# Mutating an antibody Fv against a bacterial hemoglobin

The target was a bacterial hemoglobin from Rhodobacterales, or possibly one domain of it.

Target sequence: MAIDDSDIRLVRKGWATAVAAADQTAQSFYANLFRIAPGTRPLFREDIDVQGRKLVETLDFIVDHLDELDTLLPAARDLAIRHTAYGVQTEHYDHVGTALITTLQDLLGRDFTDEDQAAWTRVYGTLSGQMIAATSA

Starting Fv: VH: QVQLKESGPGLVAPSQSLSITCTVSGFELMMLEVSWIRQPPGKGLEWLGVIKAGGSTAYNSAFLSRLSISKDNSKSQVFLKMNSLQTDDTAIYYCVRQSKSLPSVWGAGTTVTVSS VL: DVLMTQTPLSLPVSLGDQASISCRSSQSLEDKYGETLLEWYLQKPGQSPQLLIYKASIRASGVPDRFSGSGSGTDFTLKINRVEAEDLGLYYCFQHSHVPYTFGGGTKLEIK

Structure prediction before any mutation:
């Protein structure tokens, strides 16, 4: 598996803006997720500020290692396995992806082009596919 | 609330080994990297080395022969070991969380004095 | 190893002046994805270093907007628009684009 260099560039560009406003990004993500998929709310047992910090750190790790898959994939698989213990289901990954992309659109506006969205969609799809596969083995 | 806290011996005799533990909270060691940085009295900042999220290390070439960095992800601890201390190894030692996208976060530092 | 050269070594100013500190790297700090991992620090007497700027141009949380970072490739600048008394101290640049990571030698910002 390899992630295209042009996608890595676009994802890191958008992430740089989002992480500079990390609290706003996390708050917007959870607002979008709970609007899109209200049934996901019980999966978040800690307060939202703590969950927000964990979200930002996890996304930063992922974005930082898109070109280092031998480090990224074991950590992503471990994360996916731990989430099944919390009741996370396969369909929740789709809701998370939609919420994340919506959050980036909201934050970046015109700076989040169709090409940016396509890059984020491909990268998320690749990684969520690996995470889902790890829980099915 | 990312925090890093260094715990070291304070005073070490010359030729002995230094061990410092960095205990972290508010982030996952398996996801972020930690550097060790020191500052001798009246001098500039010196980067010593890093342990990366995946566990690989890189070191300042001046310290390569006597420095090792390791970690225990489950205990949220990073360890610095430095052999053959001399008086010019007297410094404040910091652990620092680093990331390509997130701002660096520093511990408060621990002072190590190398003296007979 | 990437050498980080700061100029000037000492920068005497009057309060209210604009100050500019240069940091030059011996090789490009930009990777093939456009990332530049260059940080600026202020160390006040008796204190730990304080992060001012990361990724060459992004202000850390709580840092006043009179601080700005700019530059790319090998040449980087920290500007202070109107120097205040709390800005006095030692400034360092730091790169973590290439292992081993390296600091600049420091610039002392002090009153004329």
């Amino acid at each position: 598996m390899a992630i295209d260099d042009s996608d890595i560039r676009l994802v890191r560009k958008g992430w740089a803006t989002a992480v500079a406003a990390a609290d706003q990004t996390a708050q917007s993500f959870y607002a979008n997720l709970f609007r899109i998929a209200p049934g996901t709310r019980p999966l978040f047992r800690e307060d939202i500020d703590v969950q927000g910090r964990k979200l930002v750190e996890t996304l930063d790790f992922i974005v930082d290692h898109l070109d280092e898959l031998d480090t990224l994939l074991p950590a992503a698989r471990d994360l996916a396995i731990r989430h099944t213990a919390y009741g996370v289901q396969t369909e929740h990954y789709d809701h998370v992806g939609t919420a994340l992309i919506t959050t980036l659109q909201d934050l970046l506006g015109r700076d989040f082009t169709d090409e940016d969205q396509a890059a984020w969609t491909r990268v998320y799809g690749t990684l969520s596919g690996q995470m889902i596969a790890a829980t099915s083995a | 609330q990312v925090q890093l806290k260094e715990s070291g011996p304070g005073l070490v005799a010359p030729s002995q080994s230094l061990s410092i533990t960095c205990t972290v909270s508010g982030f996952e060691l398996m996801m972020l990297e930690v550097s060790w940085i020191r500052q001798p009295p009246g001098k500039g900042l010196e980067w010593l080395g890093v342990i990366k999220a995946g566990g690989s290390t890189a070191y300042n070439s001046a310290f390569l022969s006597r420095l090792s960095i390791s970690k225990d992800n489950s205990k949220s601890q990073v360890f610095l070991k430095m052999n053959s201390l001399q008086t010019d190894d007297t410094a404040i030692y910091y652990c620092v969380r680093q990331s390509k996208s997130l701002p660096s976060v520093w511990g408060a530092g621990t002072t190590v004095t190398v003296s007979s | 190893d990437v050498l980080m050269t700061q100029t000037p070594l000492s920068l005497p100013v009057s309060l209210g002046d604009q100050a500019s500190i240069s940091c030059r790297s011996s090789q490009s700090l930009e990777d093939k994805y456009g990332e530049t991992l260059l940080e600026w620090y202020l160390q006040k007497p008796g204190q730990s270093p304080q992060l001012l700027i990361y990724k060459a141009s992004i202000r850390a949380s709580g840092v006043p907007d009179r601080f700005s970072g700019s530059g790319s490739g090998t040449d980087f600048t920290l500007k202070i628009n109107r120097v205040e008394a709390e800005d006095l101290g030692l400034y360092y640049c730091f790169q973590h684009s290439h292992v081993p990571y390296t600091f600049g030698g420091g610039t002392k910002l002090e009153i004329k």

All structures and binding effects described here were computed rather than measured and, however plausible, remain predictions.

1. Heavy K52R, in CDR-H2 (numbering is sequential along each chain), was inferior by the score to the starting design. Neither version could be placed reliably on the target, so no contacts explained the difference. The starting design remained the reference, the best so far.

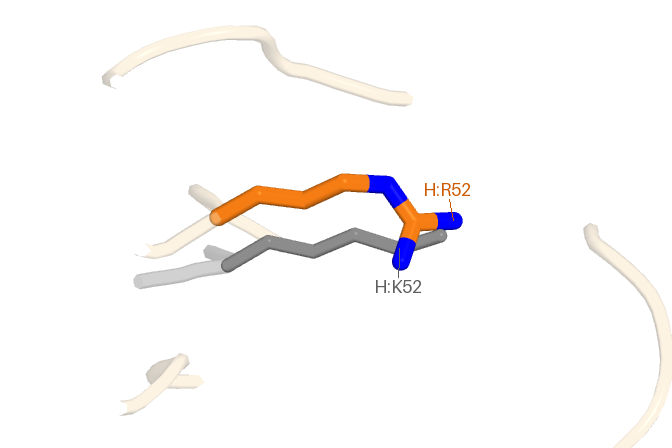
Heavy K52R, with the old side chain gray and the new one orange; target residues, blue in other close-ups, are too distant to be drawn. In every panel, a dashed line is a polar contact in that particular model; the text counts only contacts that most of the models share.

2. The design combining heavy M30Y and L102V was superior by the score and became the reference. The Fv now had a well-defined position on the target. Tyr30, in CDR-H1, lay against target Ala75 and Arg82 and hydrogen-bonded to the arginine, while Val102, in CDR-H3, touched target Val19 and Asp60. Tyrosine's ring and hydroxyl plausibly suited a partly polar patch, but neither mutation could be credited alone.

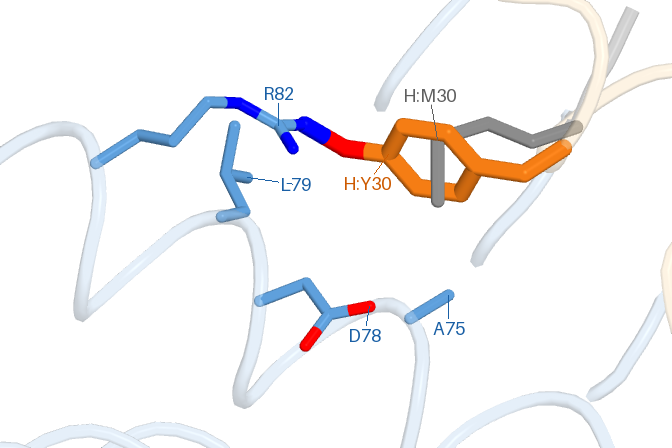
Heavy M30Y with target Ala75, Asp78, Leu79 and Arg82.

3. Heavy K100R, in CDR-H3, proved far inferior to the reference. Lys100 had formed a salt bridge with target Asp67 and met Asp64 through packing and a backbone hydrogen bond, despite the nearby positive charge of target Arg12. With arginine, the modelled complex became uncertain. Since the charge was conserved, the larger guanidinium group may have fitted poorly in this version of the interface.

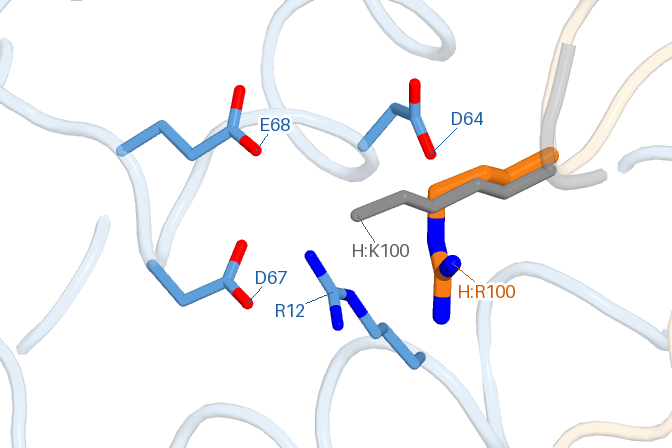
Heavy K100R with target Arg12, Asp64, Asp67 and Glu68.

4. With heavy A53P, in CDR-H2, the design was much inferior by the score. Ala53 had rested against target Phe61, whereas the proline variant had no dependable placement. Proline restricts the backbone and lacks an amide hydrogen, so it may have distorted the loop that brought the alanine's methyl group to the ring.

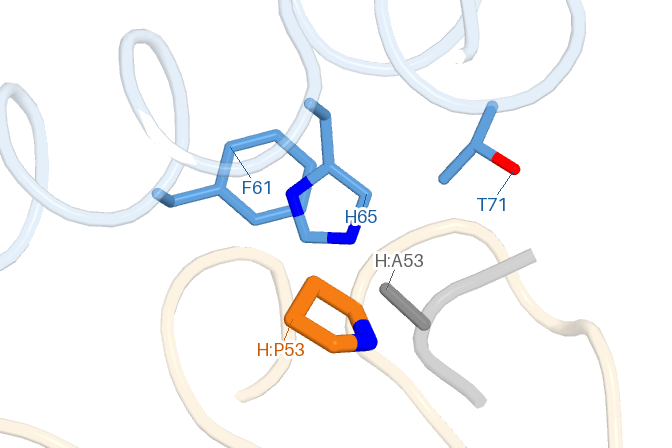
Heavy A53P beside target Phe61, His65 and Thr71.

5. Heavy S99I, in CDR-H3, gave a greatly inferior design. Ser99 had hydrogen-bonded to target Asp60 and Asp64, and no convincing complex emerged with isoleucine. A bulky, branched hydrocarbon probably crowded the two carboxylates and screened them from water while offering no polar partner in return.

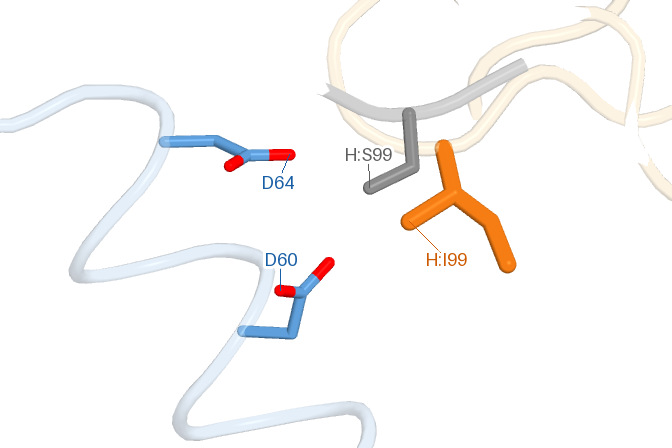
Heavy S99I, overlaid on the earlier design's pose, with target Asp60 and Asp64.

6. By the score, heavy G54Y in CDR-H2 was far inferior. Gly54 had only grazed target Thr71, yet with tyrosine the position of the Fv was unresolved. There may have been no room for a ring, or the loop may have needed a backbone conformation that glycine adopts most easily.

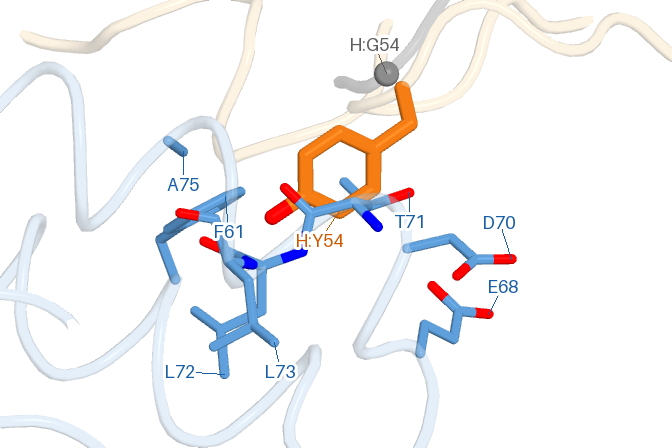
Heavy G54Y, overlaid on the earlier design's pose, with target residues including Phe61, Glu68, Thr71 and Ala75.

7. Heavy S101G together with light Y33L was inferior to the reference. Heavy Ser101 had hydrogen-bonded to target Asp60 and Asp64. Light Tyr33, in CDR-L1, had hydrogen-bonded to target Asp5 and lain against it, Ile8, Arg12 and Asp67. The variant could not be placed with confidence. Each mutation removed a hydroxyl from beside an acidic group, so either or both could have caused the decline.

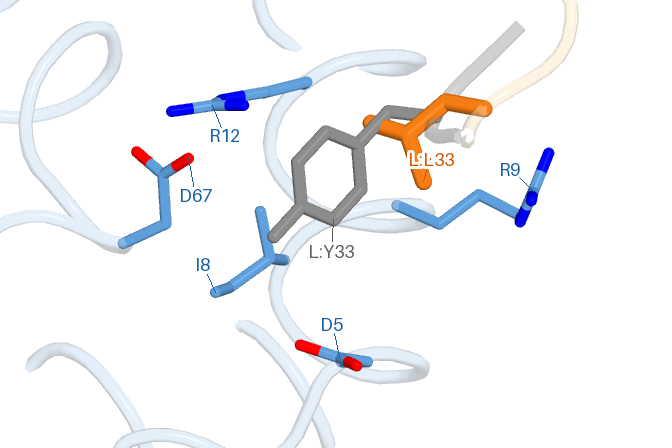
Light Y33L, overlaid on the earlier design's pose, with target Asp5, Ile8, Arg9, Arg12 and Asp67.

8. Heavy A53K was inferior by a wide margin. Where alanine had met target Phe61, lysine gave no trustworthy arrangement of the complex. Its long, charged side chain was presumably a poor replacement in a close nonpolar contact. Taken with the proline result, this suggested that the position needed a small residue with an ordinary backbone.

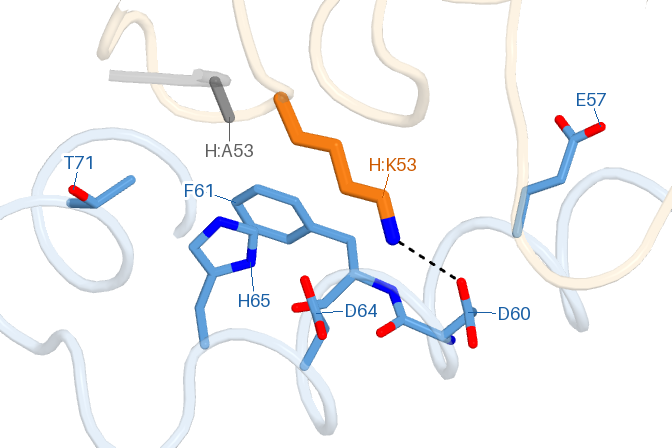
Heavy A53K with target Glu57, Asp60, Phe61, Asp64, His65 and Thr71.

9. Heavy E33N, in CDR-H1, was far superior by the score and was carried into the new reference. Glu33 had made no lasting contact, whereas Asn33 hydrogen-bonded to target Asp64. Heavy Arg97 also gained a salt bridge to target Asp60, although hydrogen bonds were lost from heavy Tyr30, Ser99 and Ser101 to target Arg82, Asp64 and Asp60, respectively. The likely benefit was the exchange of a negative charge for a neutral donor near an acidic helix, since like charges can repel without touching.

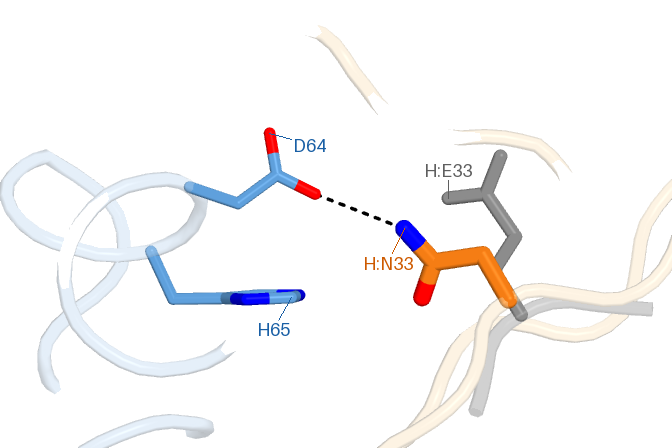
Heavy E33N beside target Asp64 and His65.

10. Pairing heavy Y30M with light K32W produced a much inferior design. Heavy Tyr30 had leaned on target Ala75 and Arg82, while light Lys32 had made a salt bridge to target Asp5 and a backbone hydrogen bond to Arg9. The variant lacked a reliable binding mode. Loss of the tyrosine ring, loss of the charge pair or the bulk of tryptophan could each have contributed.

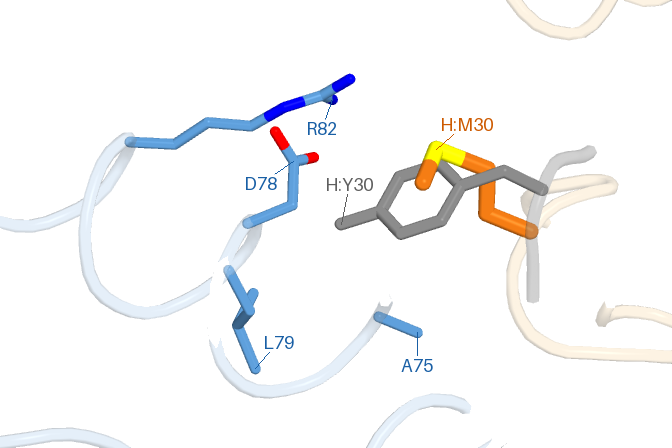
Heavy Y30M, overlaid on the earlier design's pose, with target Ala75, Asp78, Leu79 and Arg82.

11. The design carrying heavy R97S, in CDR-H3, was inferior by the score. Arg97 had formed salt bridges with target Glu57 and Asp60, but serine made no persistent contact. Heavy Phe27 also lost its packing against target Lys54, and a regained hydrogen bond from heavy Ser101 to target Asp60 did not compensate. This acidic pair appeared to call for the reach and charge of arginine.

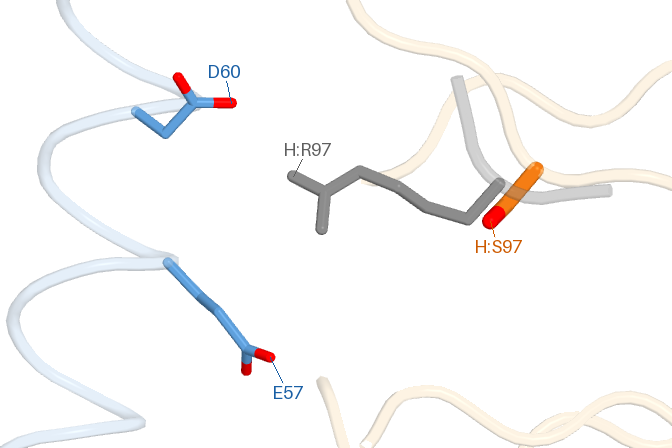
Heavy R97S with target Glu57 and Asp60.

12. Heavy F27D, in CDR-H1, came out far inferior to the reference. The phenyl ring had lain across target Lys54, Glu57 and Thr58; aspartate instead put a negative charge beside Glu57. Heavy Arg97 lost its salt bridge to that glutamate, and heavy Ser99 and Val102 lost contacts with target Asp60. Repulsion and lost packing probably outweighed the gains elsewhere, which included hydrogen bonds from heavy Tyr30 and Ser101.

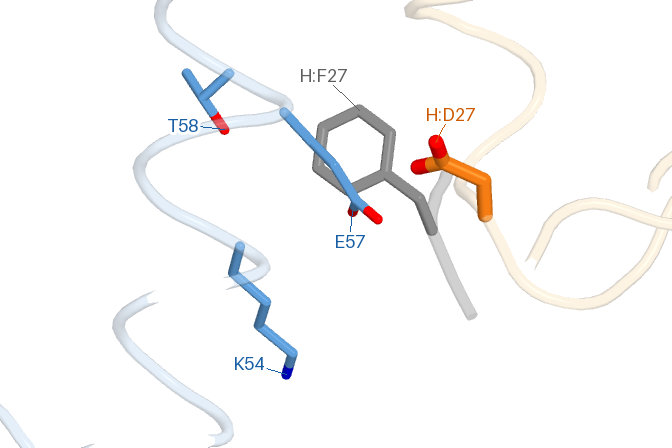
Heavy F27D with target Lys54, Glu57 and Thr58.

13. Heavy M31Q and light Y33R, made together, were greatly inferior by the score. Heavy Met31 had nestled against target Thr58, Phe61 and Leu79, and light Tyr33 against target Asp5, Ile8 and Asp67, with a hydrogen bond to Asp5. The new design had no clear placement. Glutamine may have been too polar for the largely hydrophobic patch, or arginine unwelcome near target Arg9 and Arg12, but the effects could not be separated.

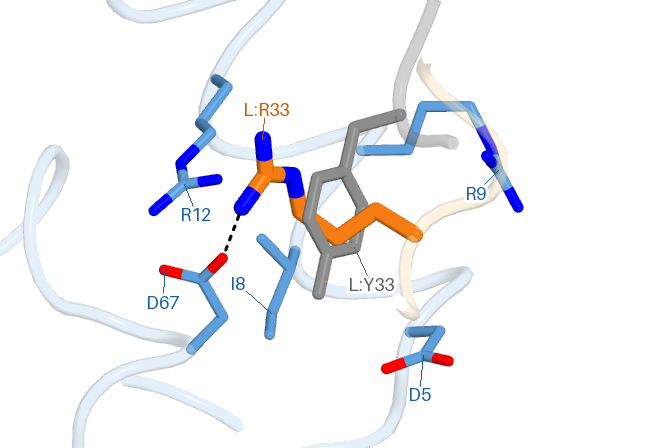
Light Y33R with target Asp5, Ile8, Arg9, Arg12 and Asp67.

14. Heavy K100R, now made in the reference containing heavy Asn33, was superior by the score, and this design became the reference. Lys100 had formed salt bridges with target Asp64, Asp67 and Glu68. Arg100 kept only the bridge to Asp64 but added packing against target Arg12, as flat guanidinium groups can despite their like charge. Light Glu35 also met target Arg12, and the hydrogen bond from light Tyr33 moved from target Asp5 to Asp67. At target Arg82, heavy Tyr30 exchanged packing for a hydrogen bond, and heavy Glu28 lost a salt bridge. Only heavy E33N distinguished this design from design 3, so the value of arginine evidently depended on that mutation, perhaps because both positions lay near target Asp64.

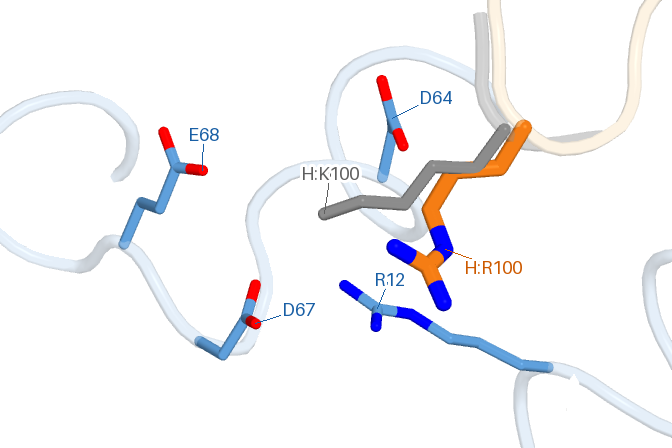
Heavy K100R among target Arg12, Asp64, Asp67 and Glu68.

15. Heavy F27L with heavy S99G was about level with the reference and was not carried forward. Leu27 kept the contact with target Glu57 but not those with Lys54 and Thr58, and Gly99 lost the serine's hydrogen bond to target Asp60. Heavy Asn33 lost its bond to target Asp64, while that of light Tyr33 returned from target Asp67 to Asp5. This tolerance suggested that designs 5 and 12 had suffered more from the bulk or charge introduced than from the side chains removed.

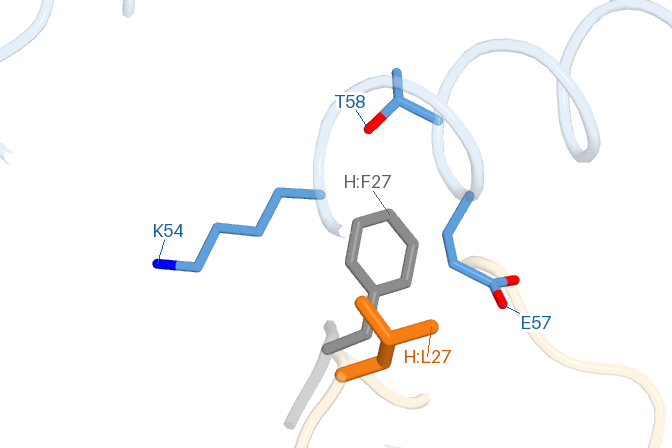
Heavy F27L with target Lys54, Glu57 and Thr58.

16. Light V99T, in CDR-L3, left the score essentially unchanged, and the reference stood. Neither valine nor the similarly shaped threonine engaged the target consistently, so the new hydroxyl presumably had little to influence.

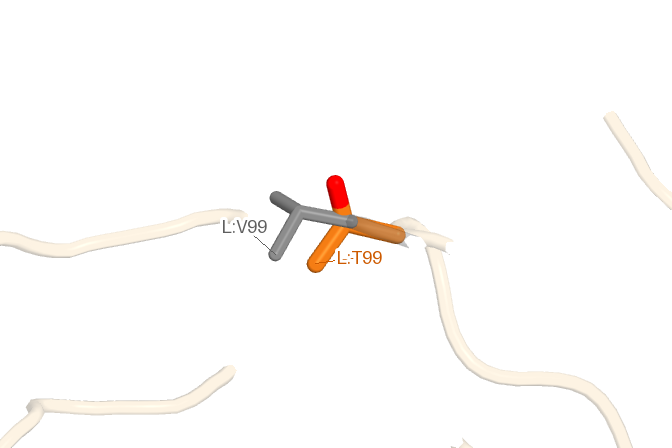
Light V99T, with no target residue near enough to be drawn.

17. The combination of heavy V34I and P103G was inferior by the score. Position 34 had no stable target contact with either side chain, and glycine lost only the faint contact of Pro103 with target Val19. Heavy Ser101 gained a hydrogen bond to target Asp60, and light Tyr33 switched its bond from target Asp67 to Asp5. These contacts did not explain the result; a looser CDR-H3 or altered internal packing was possible.

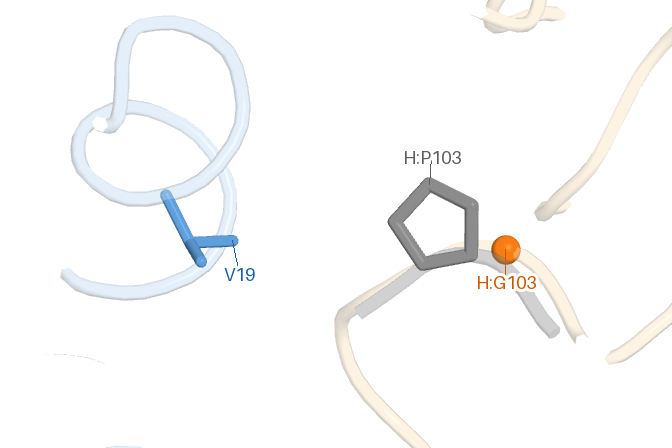
Heavy P103G beside target Val19.

Design 14 was the best overall, far superior to the start by the score and with a confidently predicted interface. It carried heavy M30Y, E33N, K100R and L102V, with the light chain unchanged.

Final Fv: VH: QVQLKESGPGLVAPSQSLSITCTVSGFELYMLNVSWIRQPPGKGLEWLGVIKAGGSTAYNSAFLSRLSISKDNSKSQVFLKMNSLQTDDTAIYYCVRQSRSVPSVWGAGTTVTVSS VL: DVLMTQTPLSLPVSLGDQASISCRSSQSLEDKYGETLLEWYLQKPGQSPQLLIYKASIRASGVPDRFSGSGSGTDFTLKINRVEAEDLGLYYCFQHSHVPYTFGGGTKLEIK

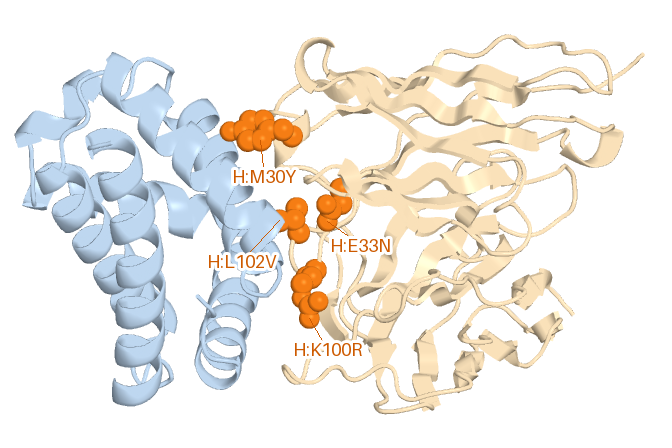
The whole final complex, with the target pale blue, the binder pale orange and the side chains that differ from the start as orange spheres.

The predictions favored a binder that met the target's acidic Glu57, Asp60 and Asp64 with positive charges and neutral hydrogen-bond donors. On the heavy chain, this meant arginine at 97, asparagine at 33 and, only once that asparagine was present, arginine at 100. Around this polar center, they favored heavy-chain packing: a hydrophobic residue at 27 against target Glu57, and a small alanine at 53 against target Phe61.

Other positions were tested only in pairs, so their individual value was less certain. The favored designs had heavy Tyr30 at target Ala75 and Arg82, heavy Met31 at target Thr58 and Phe61, and heavy Val102 at target Asp60. On the light chain, Lys32 paired with target Asp5, and Tyr33 spanned target Asp5, Ile8, Arg9 and Asp67.

The predictions disfavored acidic residues at heavy 27 and 33, proline or lysine at heavy 53, and bulky side chains at heavy 54 and 99. They supported keeping glycine at heavy 54 and a small residue, serine or possibly glycine, at heavy 99.